The target is the dihydroxyacetone kinase transcriptional activator DhaS: MAQTTKRALEASLKKLLLRKPLNKITINDITEDCGVNRMTFYYHFKDIYDLVDWILVEDATEALEGHQDFETWSDAFRDMLEKVQANRVLVLNVYRSISREQVEQYLYKMLDPLLRMFIERENIPVQEEDKQFIIDFYKYGFVGMVLEWIRRDMKTEPAIMAERLNTMMHGDLKRALLRFSTDGRASKIDE

The starting design is a 65-residue minibinder: MSRRSLLSFLLFLYHALFFFFFFFFRDSSGSSSEDDKELFREAIEIFRESSEEFREEFREEEREE

Backbone model:
Amino acid sequence: MAQTTKRALEASLKKLLLRKPLNKITINDITEDCGVNRMTFYYHFKDIYDLVDWILVEDATEALEGHQDFETWSDAFRDMLEKVQANRVLVLNVYRSISREQVEQYLYKMLDPLLRMFIERENIPVQEEDKQFIIDFYKYGFVGMVLEWIRRDMKTEPAIMAERLNTMMHGDLKRALLRFSTDGRASKIDE
Amino acid sequence: MSRRSLLSFLLFLYHALFFFFFFFFRDSSGSSSEDDKELFREAIEIFRESSEEFREEFREEEREE
């Protein structure tokens, strides 16, 4: 019953997003569309953005568990960019109304701990300053590429963009960490 | 454009970038299905904490205005 209600709220939100941007959708719009009252919405979610977060996390969890064989990240990346394109009007209007620098700084702050987790997972001894340099390289590059793609009216097809990134960067994190490794002292022992 | 529109945009992009980084870095190292599940759960926790902290910080700034 609770899961059925959450899915009804999700379906109504997705339907409304075809007609107007997220910031113009009200809780009443959603509840009237799916035939529930406002108290039912608030029983499940604090606000519309809480519903958005739930949708994305639930979809990600189901995708990983239901498709444990995501064969390449390029397929997931392509699907993600296609979702961005499905909201093209909303995304472009917001992008043109904001400070790009402000968006970049917020995204960098939120991405730092995620990227650090991936680096620490490799368990390669690297000085902290070099780790941060690697984190900065990846976050600046990927955030910049996504924002530039949006700025250029999303002209590059998602499948092509995903394929290029996969071709260029497969295996690069581990190689970069090994090149910066403090275990590099072994290479100085010859002769 | 309202601060809510900025928040919506940031969270939408953060969700998109979360998927991108998770699958990119998962593919960069060989792993088992169980290792992928543990990595995903750890990444999800970081994502949720960042999103909630950001929302709370955003709401506090809104009240002060």

The site is a largely helical, hydrophobic surface of DhaS that includes Trp73, Met80, Leu107, Leu111 and Phe142. The binder's first helix makes most of the contacts, and its second adds others. All structures and binding effects described here are computed, not measured in a laboratory. Each round alters the reference, the best design up to that point, which is replaced only by a variant that outperforms it.

Round 1 tests F18L+E57S, and the predicted affinity is on par with the starting design. On the binder's first helix, Leu18 keeps the contact that phenylalanine made with target Leu114. On the second, Ser57 gives up the glutamate's salt bridge to target Lys109. Neither the ring nor the bridge appears essential.

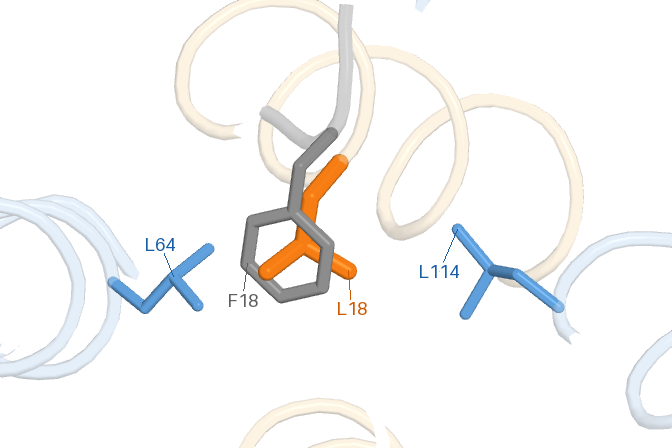
F18L near target Leu64 and Leu114, with the old side chain gray, the new one orange and target residues blue. These views use one predicted model apiece and draw its polar contacts as dashes; the description keeps to bonds found in a majority of the models.

In round 2, introducing F23H tightens predicted binding. Binder Phe23 lay against target Trp73 and Ala76, whereas histidine meets Trp73 and Phe77. The smaller, more polar ring may fit better beside these aromatics. This variant becomes the reference.

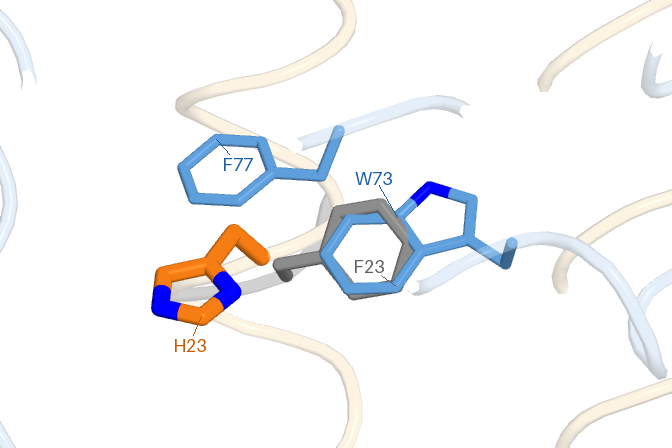
F23H with target Trp73 and Phe77, the old binder overlaid on the new pose.

If S8L is made, as in round 3, the binder is expected to bind less well. Its Ser8 hydrogen-bonds to target Asp53 and touches Leu56. Leucine cannot form that bond and instead meets target Leu22, Tyr49 and Val52 in a shifted pose. Binder Arg4 also loses its salt bridge to Asp53, so a small polar residue probably suits this spot better.

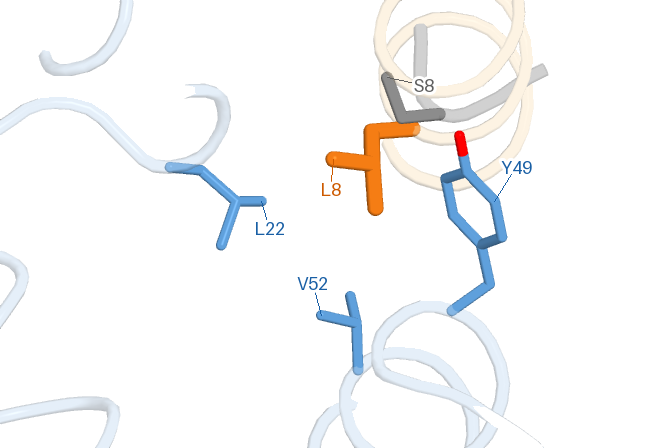
S8L with target Leu22, Tyr49 and Val52, the old binder overlaid on the new pose.

Round 4 compares F19I+D36S with the reference, and the prediction is equivalent. Binder Ile19 retains target Leu64, Phe77 and Met80, trading Ala63 and Ala76 for Trp73. On the second helix, serine touches target Phe70 as aspartate did. Both replacements seem to cover enough of the same surface.

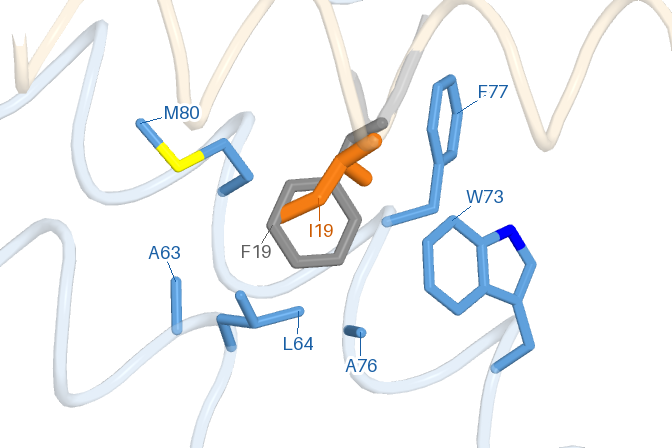
F19I among target Leu64, Trp73, Phe77 and Met80.

In round 5, L13E+F21Y leaves a much weaker predicted binder. Its Glu13 stays against target Leu107 and Ile150, putting a charge where leucine offered hydrocarbon. Its Tyr21 brings a hydroxyl among target Leu111, Leu115 and Phe142, and loses Leu114. Burying either polar group could be costly, and the pair cannot show which matters more.

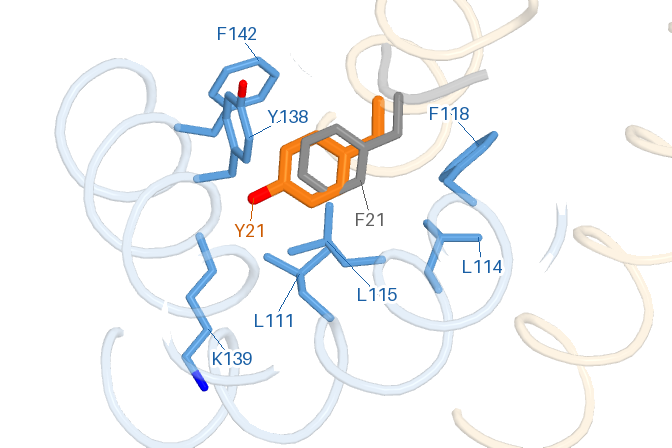
F21Y with target Leu111, Leu114, Leu115 and Phe142.

Round 6 brings F24M+F40W, and computed affinity improves. Binder Met24 keeps target Phe142 and exchanges Ala162, Leu165 and Asn166 for Met169. On the second helix, Trp40 stays against the target's Asp69, Phe70 and Trp73, reaches Leu64, and hydrogen-bonds to the Gln68 backbone, as phenylalanine's ring could not. Either change may contribute, and both enter the reference.

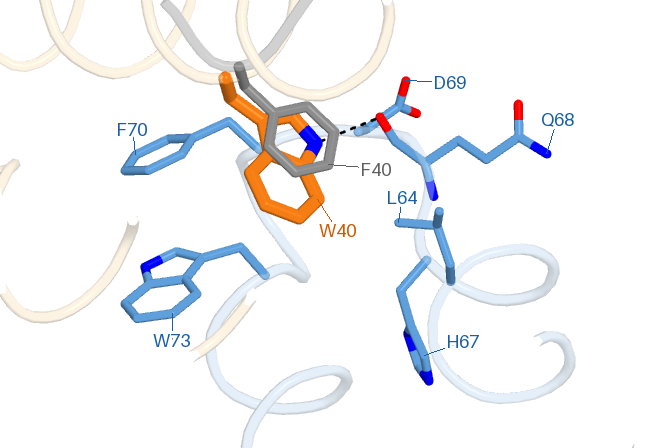
F40W with target Leu64, Gln68, Asp69, Phe70 and Trp73.

In round 7, R4E greatly loosens predicted binding. Binder Arg4, though close to target Lys46, forms salt bridges with Asp50 and Asp53. Glutamate loses these and only grazes target Tyr49. The acidic patch probably repels the reversed charge.

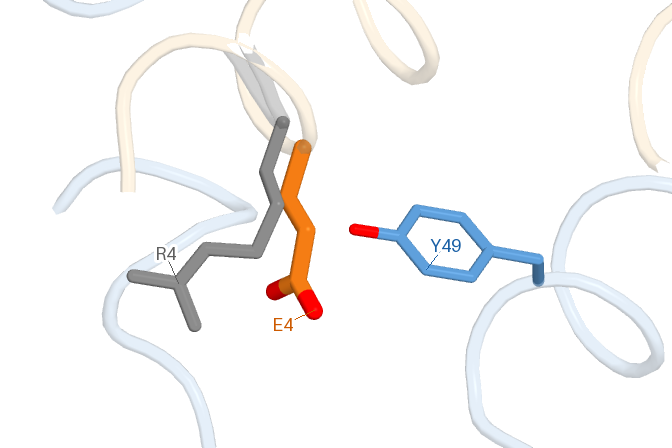
R4E beside target Tyr49, the old binder overlaid on the new pose.

With F18A in round 8, the design is expected to bind far worse. Alanine scarcely reaches target Leu114, on which binder Phe18 rested, and binder Tyr14 loses its hydrogen bond to the target's Met110 backbone. Since leucine was tolerated in round 1, position 18 seems to need hydrophobic bulk, though not necessarily a ring.

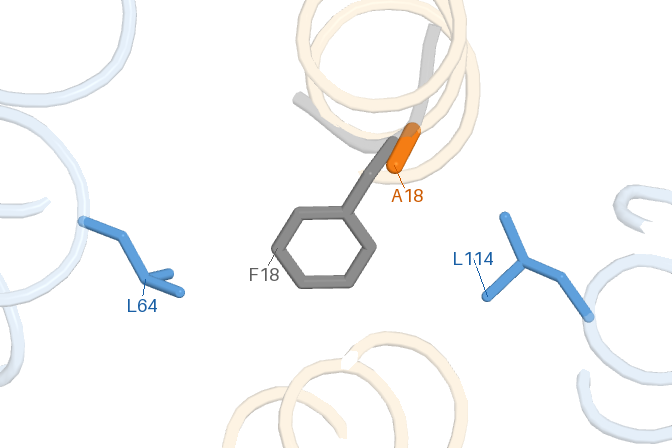
F18A near target Leu64 and Leu114.

Round 9 sets L10D against the reference, and the prediction is far worse. Binder Leu10 nestles among target Val103, Tyr106 and Leu107. Aspartate loses Leu107 and presents a carboxylate to the others, which likely costs water of hydration with little in return.

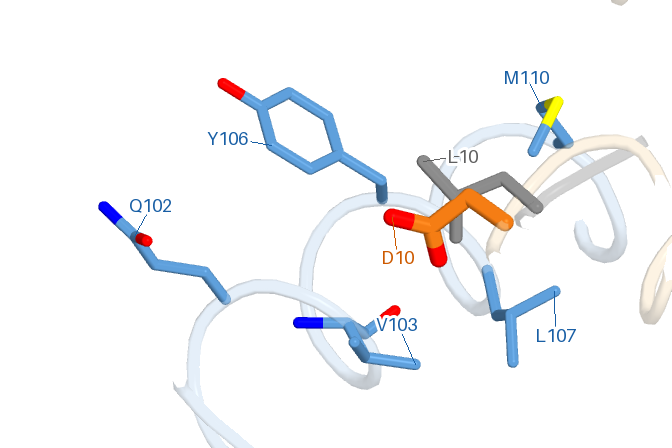
L10D with target Val103, Tyr106 and Leu107.

In round 10, L11M leaves an equally good predicted binder. Its Leu11 only brushes target Val57, Ala60 and Met110. Methionine makes firmer contact with Met110, apparently too small a difference to matter.

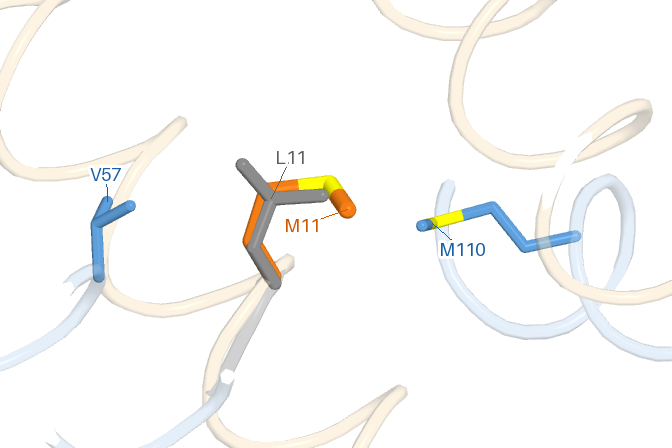
L11M near target Val57 and Met110.

Round 11 tests F12Y+D27E, and modelled affinity declines. Binder Tyr12 keeps the phenylalanine's contacts with target Leu56, Met80, Val84 and Val91, loses Ala60, and hydrogen-bonds to Asp59 and Asn87. Binder Glu27 skims target Asn166 and His170, where aspartate had no lasting contact. The new bonds may not repay burial of the hydroxyl, but the contacts do not settle the cause.

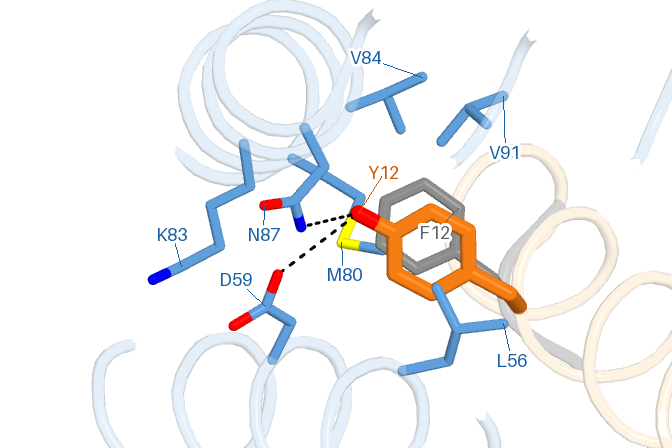
F12Y with target Leu56, Asp59, Met80, Val84, Asn87 and Val91.

In round 12, L11A+F22L sharply weakens predicted binding, and no reliable arrangement of the complex emerges. In the reference, binder Leu11 is only lightly engaged, while Phe22 sits against target Phe70, Trp73 and Phe118. Removing a ring from that aromatic cluster is a plausible cause, but there are no dependable new contacts to examine, and the alanine may share responsibility.

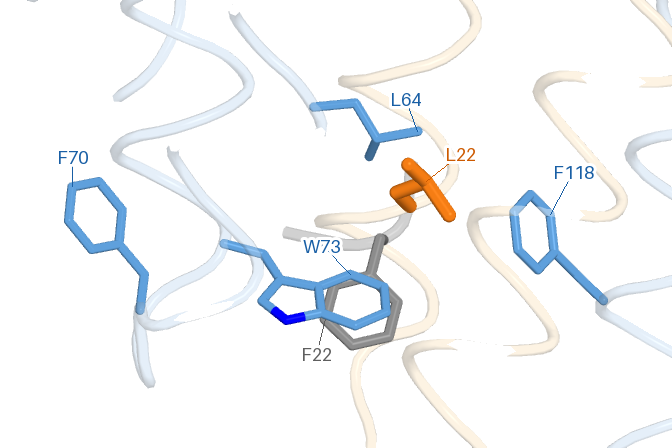
F22L with target Phe70, Trp73 and Phe118.

If L10I+S28E is made, as in round 13, the design is expected to bind better. Binder Ile10 meets target Val103, Tyr106 and Leu107 just as leucine did, keeping the position nonpolar. Binder Glu28 lightly touches target His170 and Gly171, where serine had no stable partner. These small differences do not clearly explain the gain, and both changes are carried forward.

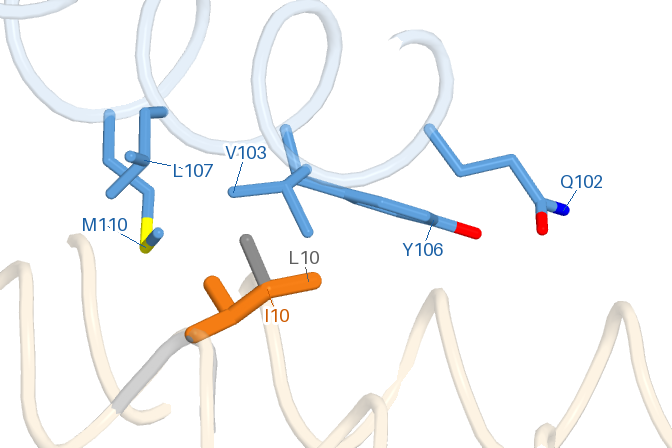
L10I with target Val103, Tyr106 and Leu107.

Round 14 compares S50Q with this new reference, and predicted binding is equivalent. On the binder's second helix, glutamine keeps serine's contact with target Met110 and extends to Pro113. The extra reach appears to add little.

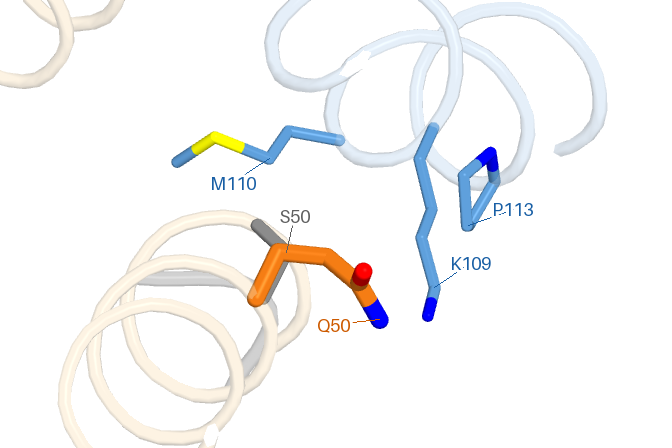
S50Q near target Met110 and Pro113.

In round 15, Y14F+D27E leaves predicted binding about as strong as before. Binder Phe14 still lies against target Met110 and Leu111, without tyrosine's hydrogen bond to the Met110 backbone. Binder Ser50 now bonds to that backbone, perhaps compensating. Binder Glu27 again skims target Asn166 and His170, and its tolerance here hints that F12Y was the liability in round 11.

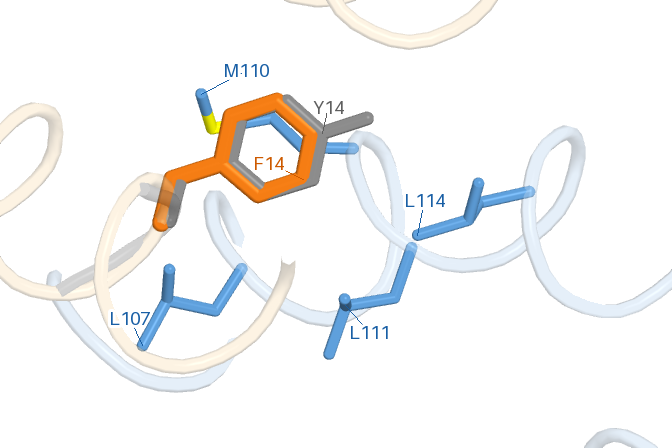
Y14F with target Leu107, Met110, Leu111 and Leu114.

The best design overall is that of round 13, carrying L10I+F23H+F24M+S28E+F40W. It is predicted to bind far better than the starting design, with a confidently modelled interface.

Its sequence is: MSRRSLLSFILFLYHALFFFFFHMFRDESGSSSEDDKELWREAIEIFRESSEEFREEFREEEREE

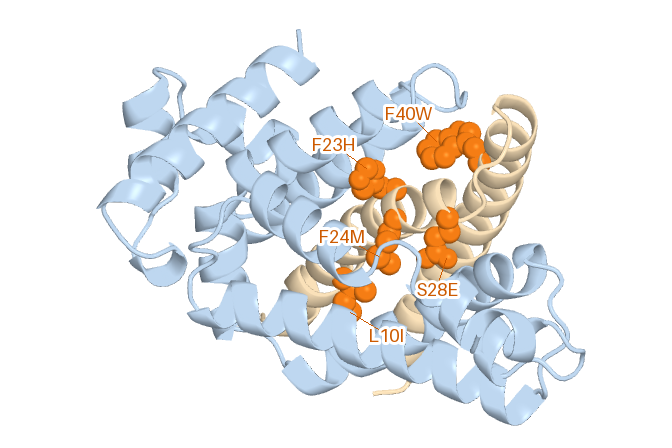
The final complex, with the target pale blue, the binder pale orange and side chains that differ from the start as orange spheres.

For DhaS, the predictions favor a long hydrophobic face on the binder's first helix. Position 10 suits isoleucine or leucine against target Val103, Tyr106 and Leu107, and position 18 needs enough bulk to reach target Leu114. On the evidence of paired changes, binder Phe12, Leu13, Phe21 and Phe22 are best kept, while positions 14 and 19 accept other large hydrophobic residues. Histidine is preferred to phenylalanine at position 23, beside target Trp73 and Phe77. Binder Met24, by target Phe142, and Trp40, against the target loop around Phe70, are favored as a pair.

Near the binder's N-terminus, the predictions favor arginine at position 4 and serine at position 8, facing the acidic patch around target Asp53. They argue against a negative charge at position 4, a bulky nonpolar residue at position 8, carboxylates within the hydrophobic face, and cutting a hydrophobic contact such as position 18 back to alanine.